How does a small protein cover a surface where aromatic and aliphatic side chains lie among acids, hydroxyls and arginine? It has to bury the greasy parts while giving the polar groups partners to replace the water they lose. That is the problem posed by this site on a DUF3060 domain-containing protein from Mycobacterium sp., approached here with an 84-residue minibinder. None of these binders has been made or assayed, and all structures and binding effects are computed.

Target: MKRTLPYRALAACAIAIPFTVAAGAPTGQAKNGDTHITGEGVEQTIDCNGATLLVDGTRTTVNALGTCWAVTVMGSGHTVVADNVVHDITVYGSNESVFYKGGQPIVWDRGRELGMTNRISQVAG

Starting binder: QSMEFKRGSFPLGDYRINVVFITKPDGKPKILDVIIYDKNGNYIGMFPILKEEDIEKLSPEEKKIYEEALKYIKEHPEDFEVIR

Folding the sequences together gives this model.
């Protein structure tokens, strides 16, 4: 699997403008209201409200409404259904299912690189 | 052998650096992803390391962050947790 390396790590390389218009960042701000779900067997519906959804624990089911900046899934056995994901979906674990209805996120299945099986796909909204 | 993902974060100047890594069988960390936020929590950038050659392609600024992350993992292993 090949990936495009990010070329920006410091503010001097922070010109992500080509994805935006007149604007710098896509919205001008990301939210600090990240949602962190942890536990075993938890089922929740949340509104990402422009922030990052972090899912941890085991066998949770998460319905992520609205727009997520990013979705990060750790642990094992999670199912996430997201309305819209802007930047990335990154999975560190196994037996994870992440379905997103909209957006053009970068998808990084890091579990697969260690031999784990995950499903990350766009689905019809 | 089953290697475990570990994660944590630390401040670096005006940034907060999030790191995901594994510990190799020889005990040395292998950084997989470095994610950079500003002090207000806004996403700045990231550089995944998919293979060893990617380290050589890091900019001087990215390489400094990468090296600071390695140092922090070595000096503060208690600040990192296993991703279950």
């Amino acid at each position: 699997m090949k990936r495009t390396l990010p070329y920006r790590a410091l503010a001097a390389c922070a010109i992500a403008i080509p994805f935006t218009v007149a604007a710098g960042a896509p919205t001008g701000q990301a939210k600090n209201g990240d949602t962190h779900i942890t536990g075993e067997g938890v089922e929740q519906t949340i509104d990402c409200n422009g922030a990052t959804l972090l899912v941890d624990g085991t066998r949770t089911t998460v319905n992520a409404l609205g727009t997520c900046w990013a979705v990060t899934v750790m642990g094992s056995g999670h199912t996430v259904v997201a309305d819209n994901v802007v930047h990335d979906i990154t999975v560190y674990g196994s037996n994870e299912s992440v379905f997103y209805k909209g957006g053009q996120p970068i998808v990084w299945d890091r579990g697969r690189e260690l031999g784990m099986t995950n499903r990350i796909s766009q689905v019809a909204g | 052998q089953s290697m475990e993902f570990k994660r944590g974060s630390f401040p670096l100047g005006d940034y907060r650096i999030n790191v995901v890594f594994i510990t190799k069988p020889d005990g040395k960390p292998k950084i997989l992803d470095v994610i950079i936020y500003d002090k207000n929590g806004n996403y700045i950038g990231m550089f995944p390391i998919l293979k060893e050659e990617d380290i050589e392609k890091l900019s001087p600024e990215e390489k400094k962050i990468y090296e600071e992350a390695l140092k922090y993992i070595k000096e503060h292993p208690e600040d990192f947790e296993v991703i279950r």

In the starting model, binder F5 rests against target Y92, R110, G111, L114 and M116. Binder strand 3 makes polar contacts with target Y92 and R110, and strand 4 lies against target W108. Each round applies script-chosen substitutions to the baseline, the best binder so far. Substituted positions always belong to the binder.

Round 1 is R7→N + E62→N. R7, on strand 1, forms a salt bridge with target D56 and lies against M74, while E62, in helix 2, grazes target P6, Y7 and R8. Carrying this pair, the binder is predicted to be impaired in binding relative to the baseline. No reliable pose emerges. Asparagine lacks arginine's reach and charge, which may matter, but the two substitutions cannot be separated.

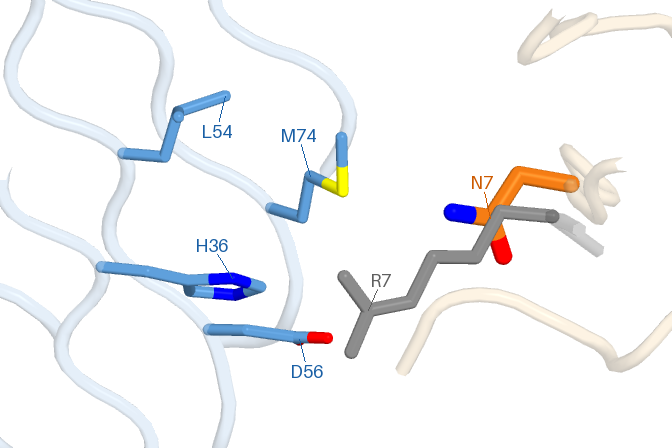
R7→N near target H36, L54, D56 and M74, with the old side chain gray, the new one orange and target residues blue. Each close-up shows one of several predicted models, with close polar atoms joined by dashes; the discussion ignores those that don't recur across predictions.

Round 2 is L12→I + G13→D + Y43→R. L12 and G13 have no lasting target contact, and Y43, in a loop, leans on target W69. Under this variant, interaction with the target is predicted to be strongly favoured, and it becomes the baseline. In a shifted pose, R43 makes a backbone hydrogen bond with target D34, lies against T52 and pairs with D88. Binder G41 and N42 gain hydrogen bonds to target H36 and D34, respectively, and binder F5 reaches target G93, though binder I83 leaves target Y92. A long cation plausibly suits this acidic, polar patch. I12 and D13 still make no steady contact, but may contribute indirectly.

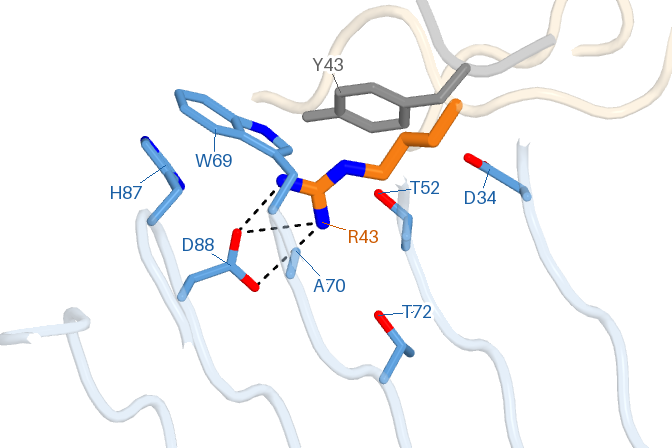
Y43→R near target D34, T52, W69 and D88, with the old binder laid onto the new pose.

Round 3 is R7→Y + S9→E + R43→E. R7 contacts target D56 and M74, S9 has no regular partner, and R43 engages target D34, T52 and D88. The resulting binder is predicted to be far looser than the baseline. Its placement is uncertain. Both arginine salt bridges become impossible, and E43 would probably be repelled by the nearby aspartates.

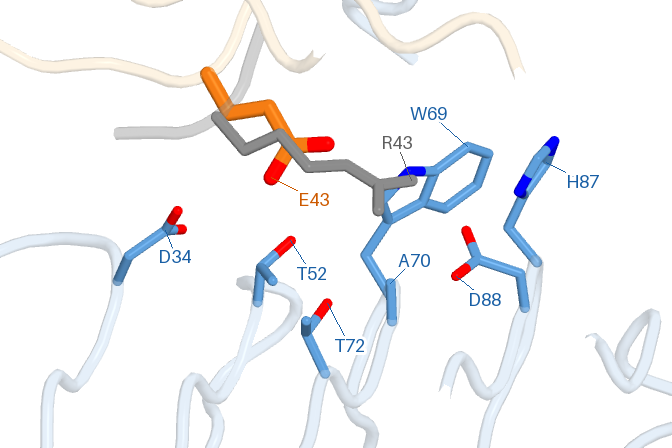
R43→E near target D34, T52 and D88, with the variant laid onto the earlier pose.

Round 4 is S9→R + I44→V, on strands 1 and 4, where neither old residue consistently meets the target. Following these substitutions, the target is expected to be bound much worse than by the baseline. V44 skims target W69 and H87, and R9 finds no partner. The pose moves, and binder R43 gains a hydrogen bond to target T72, but binder G41 and N42 lose theirs and F5 leaves target G93. Positions outside the interface may thus influence how the binder sits.

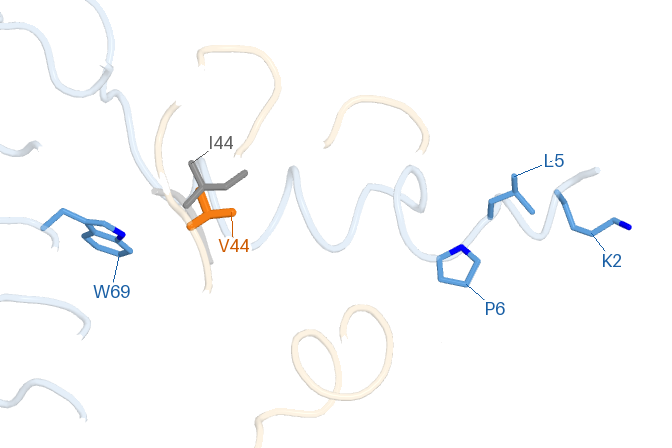
I44→V with target K2, L5, P6 and W69.

Round 5 is D33→E + R43→K + P48→I. D33 hydrogen-bonds to target Y92 and pairs with R110, R43 occupies the acidic patch, and P48 rests on target W108. Modelled binding deteriorates sharply, with no dependable pose. Every charge is preserved, so side-chain length and shape are the likelier problem, though at which position is unclear.

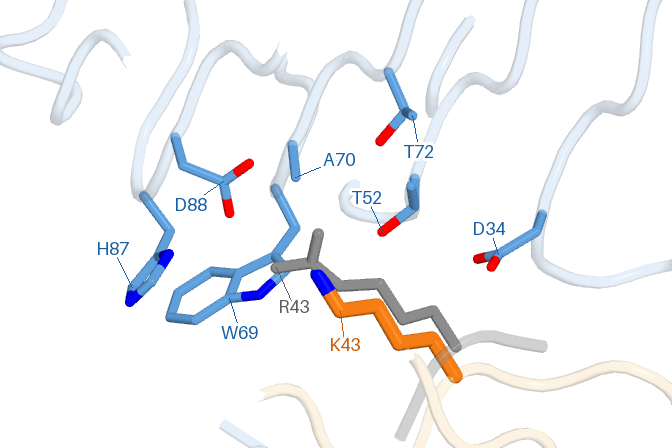
R43→K near target D34, T52 and D88, with the variant laid onto the earlier pose.

Round 6 is M3→F + M46→F. M3, in a loop, touches target L114, and M46, on strand 4, lies across target T90 and W108. The predicted effect on binding is strongly detrimental. The pose shifts, with F3 still on target L114 and F46 on W108 but off T90. Rigid rings may fit these surfaces less readily than flexible methionines.

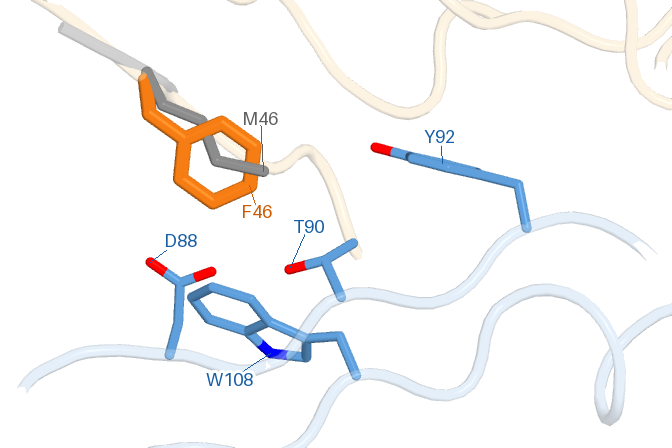
M46→F near target T90, Y92 and W108, with the old binder laid onto the new pose.

Round 7 is I44→M + G45→E, at strand 4 neighbours without stable target contacts. Carrying them, the binder is predicted to be severely impaired against the baseline. In an altered pose, M44 brushes target P6 and E45 lies against target R3. These contacts do not explain the loss, although a side chain in place of glycine could disturb the strand.

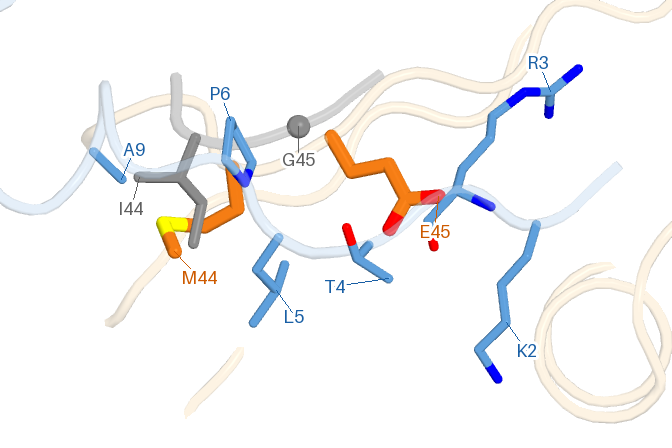
I44→M + G45→E with target R3, T4, L5 and P6.

Round 8 is E4→Y + Y15→F. E4 just reaches target L114, and Y15, on strand 2, touches target L5. Under this variant, the computed interaction is disfavoured. The binder shifts, Y4 remains only marginally on target L114, and F15 has no steady partner. The added ring seems to bury too little to offset the lost contact.

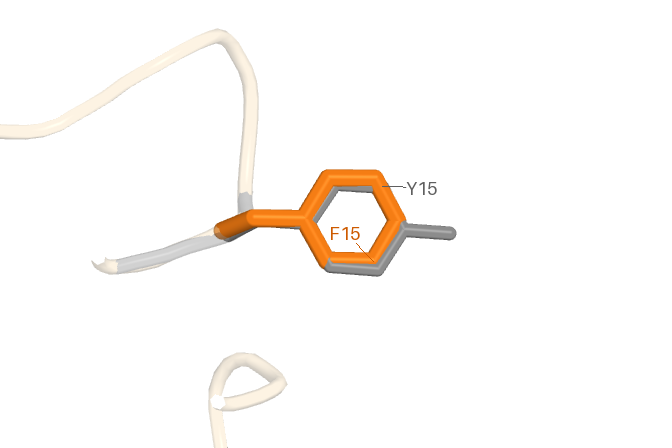
Y15→F, with the old binder laid onto the new pose and no target residue close enough to draw.

Round 9 is P48→F + E61→L + H76→W. P48 sits on target W108, E61 in helix 2 meets target L10, and H76 has no regular contact. This binder is modelled as much looser than the baseline, and cannot be placed with confidence. Extra hydrophobic bulk brings no apparent reward, and losing proline may alter the backbone beside target W108.

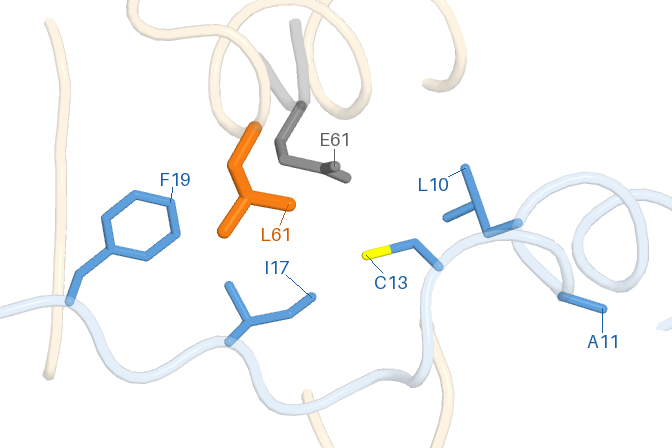
E61→L with target L10, A11, C13, I17 and F19.

Round 10 is R43→Y + E68→K. R43 contacts target D34, T52 and D88, whereas E68, in helix 2, has no steady partner. Following this pair, the target is predicted to be bound far worse. Y43 only grazes target N32 and D34 in a displaced pose, and the hydrogen bonds of binder G41 and N42 disappear. Since K68 also lacks contacts, this partial reversal of round 2 suggests that arginine anchors the loop, without fully isolating it.

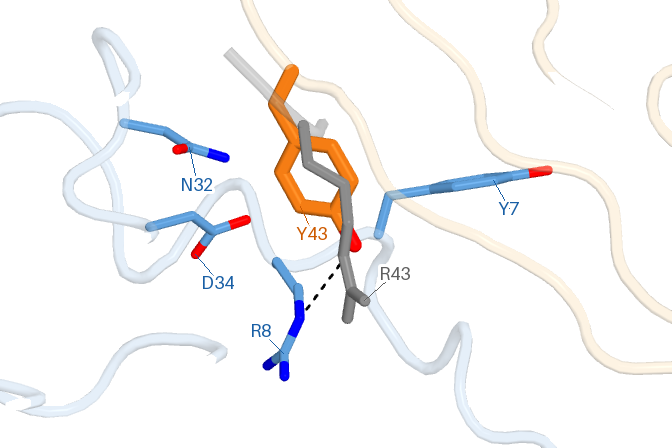
R43→Y near target Y7, R8, N32 and D34, with the old binder laid onto the new pose.

Round 11 is F5→L + E61→R + R84→N. F5 nestles among target Y92, G93, R110, G111, L114 and M116. E61 touches target L10, and R84 skirts the target loops around T58 and G75. Predicted binding deteriorates. L5 keeps target Y92, L114 and M116 but loses the rest, R61 grazes target I15, and N84 meets target M116. As the pose shifts, binder I35 settles on target Y92 and I83 on G75, while binder R7 leaves target M74. Leucine probably underfills the space that phenylalanine occupies.

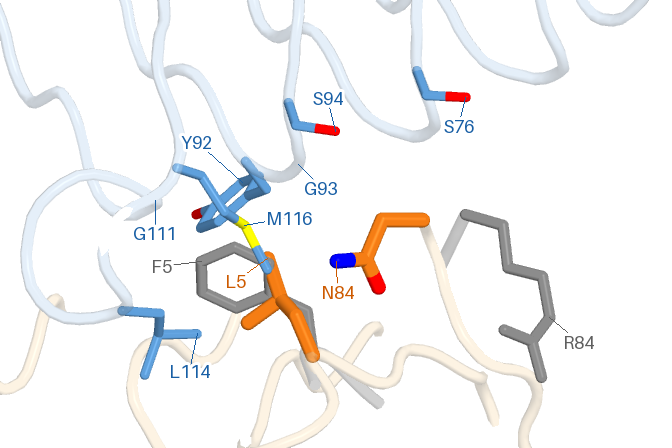
F5→L + R84→N with target S76, Y92, G93, G111, L114 and M116.

Round 12 is Y15→W + D33→R + E61→V. Y15 and E61 touch target L5 and L10, respectively, and D33 engages target Y92 and R110. The computed effect is heavily detrimental, and no convincing pose is found. Repulsion between binder R33 and target R110 is a plausible contributor.

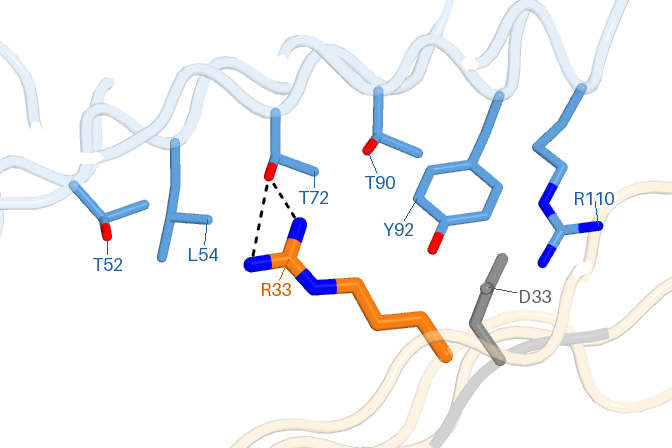
D33→R with target T72, T90, Y92 and R110.

Round 13 is F5→M + R16→E + R43→Q. F5 fills the space between target Y92 and L114, R16 has no lasting contact, and R43 lies by target D34 and D88. Carrying these, the binder is expected to be greatly impaired. Its position is unresolved. Losing the ring at one site and the cation at another could each be responsible.

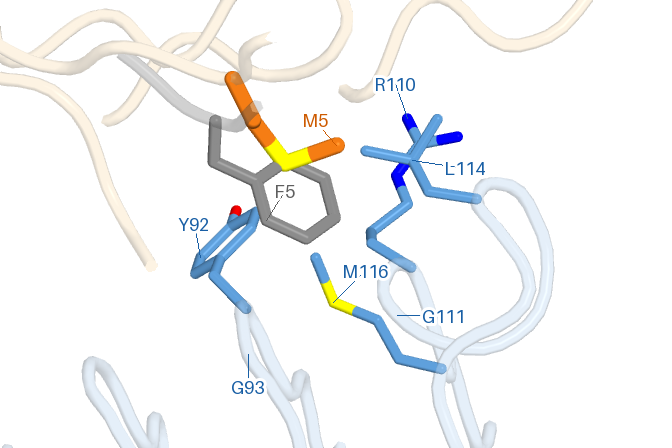
F5→M near target Y92, R110, L114 and M116, with the variant laid onto the earlier pose.

Round 14 is P48→L + L50→I + K64→L. P48 contacts target W108, L50 brushes target W108 and R110, and K64 has no steady partner. Under this variant, interaction is predicted to be strongly disfavoured, again without a trustworthy pose. Isoleucine, phenylalanine and leucine at 48 have now all accompanied this result. Proline may help position binder I49 for its backbone hydrogen bond with target R110, but it has never been replaced alone.

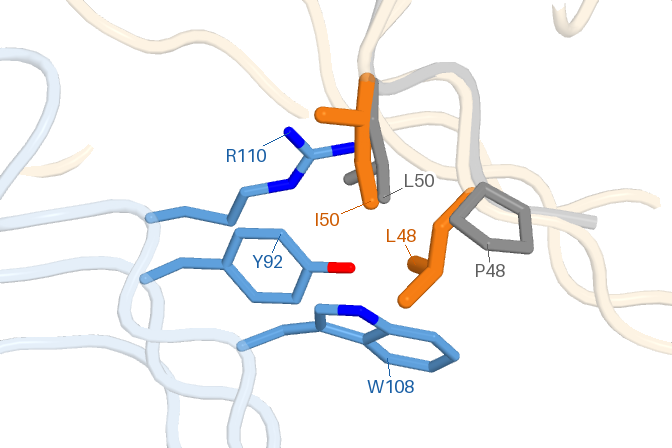
P48→L + L50→I near target Y92, W108 and R110, with the variant laid onto the earlier pose.

Round 15 is D13→W + D33→E + E61→R. D13 has no regular contact, D33 bridges target Y92 and R110, and E61 meets target L10. The result is predicted to be a far looser binder than the baseline. It adopts a different pose, in which E33 retains target Y92 but loses the R110 salt bridge, and W13 and R61 have no steady partners. Glutamate's extra methylene may prevent it from serving both target residues together.

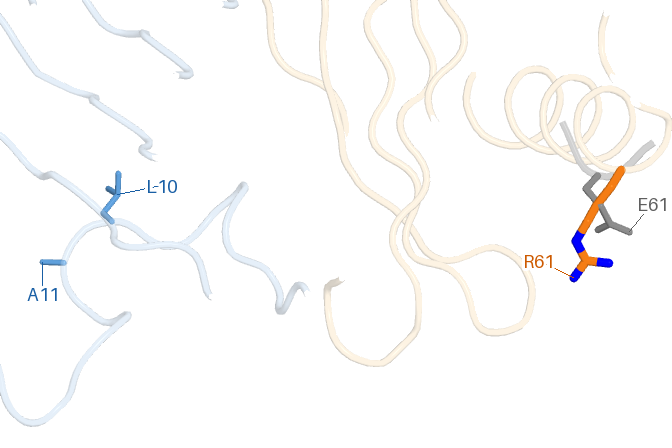
E61→R with target L10 and A11.

Round 16 is R7→H + N42→Q + E61→K. R7 contacts target D56 and M74, N42 hydrogen-bonds to the backbone of target D34, and E61 touches target L10. Following these substitutions, the target is expected to be bound about as well as by the baseline, which is retained. H7 stays on target M74 without the salt bridge, Q42 touches target D34 without the hydrogen bond, and K61 has no stable contact. In the shifted pose, binder I83 regains target Y92 and G41 loses target H36. The lost contacts seem dispensable or compensated, so the missing salt bridge alone may not explain round 1.

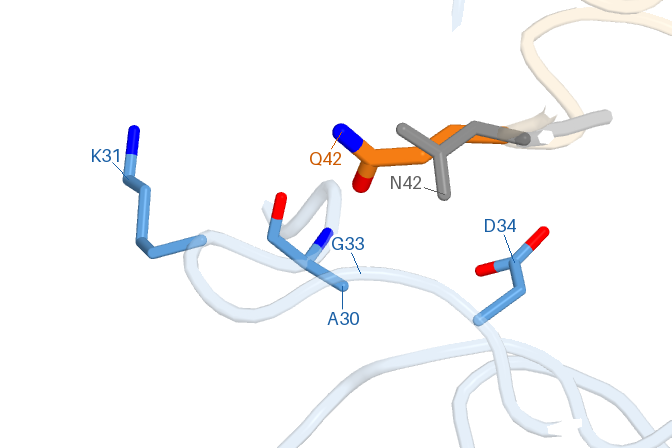
N42→Q with target A30, K31, G33 and D34.

Round 17 is M3→R + I35→Y. M3 lies against target L114, and I35, on strand 3, scarcely reaches target Y92. Predicted binding improves, and the pair is carried forward. Y35 both presses against target Y92 and hydrogen-bonds to it, while R3 only skims target L114 and M116. The pose adjusts so that binder R43 loses its salt bridge to target D88 but gains a hydrogen bond to T72. Binder I83 returns to target Y92, and G41 loses target H36. Tyrosine's ring and hydroxyl offer the likelier explanation, though neither substitution is tried alone.

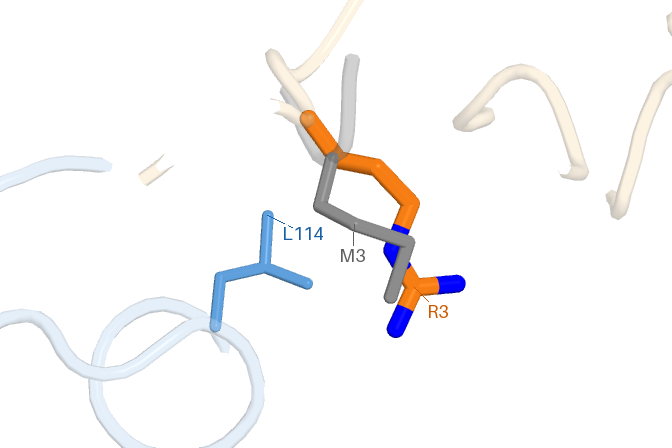
M3→R with target L114.

The best binder overall is that of round 17, carrying M3→R + L12→I + G13→D + I35→Y + Y43→R. Its interface is modelled with confidence, and it is predicted to bind far better than the starting binder.

Final binder: QSREFKRGSFPIDDYRINVVFITKPDGKPKILDVYIYDKNGNRIGMFPILKEEDIEKLSPEEKKIYEEALKYIKEHPEDFEVIR

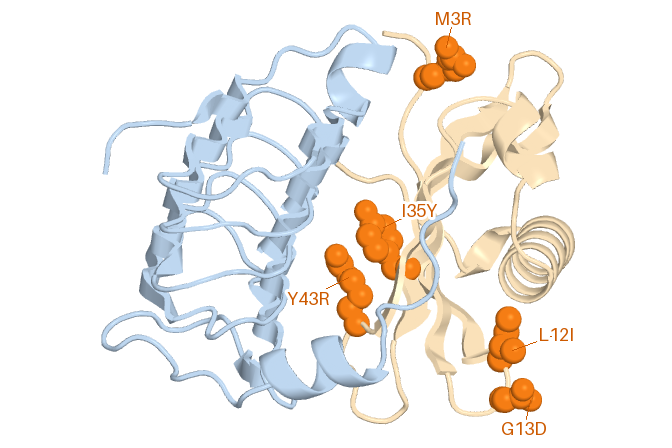
The whole final complex, with the target pale blue, the binder pale orange and side chains that differ from the start as orange spheres.

The predictions favour a binder that surrounds target Y92 with both packing and hydrogen bonds, though most single-position preferences are inferred from combined substitutions. On the binder, that means phenylalanine at 5, reaching across to target L114 and M116, aliphatic V20 and I83, a short acid at 33 that also pairs with target R110, and tyrosine at 35. Flexible M46 and compact P48 suit target W108, while binder L32 and I49 make backbone hydrogen bonds with target R110. Arginine is preferred at binder 43, beside target D34, T52 and T72, even without its salt bridge to D88. Binder position 7 covers target M74, and its pairing with target D56 appears more negotiable.

The predictions argue against replacing the ring at binder 5, lengthening or reversing the charge of D33, exchanging R43 even for lysine, and adding bulk at 46 or 48. They also counsel caution at binder 44 and 45, where variants shift the pose and lose predicted binding even though the original residues make no steady contact with the target.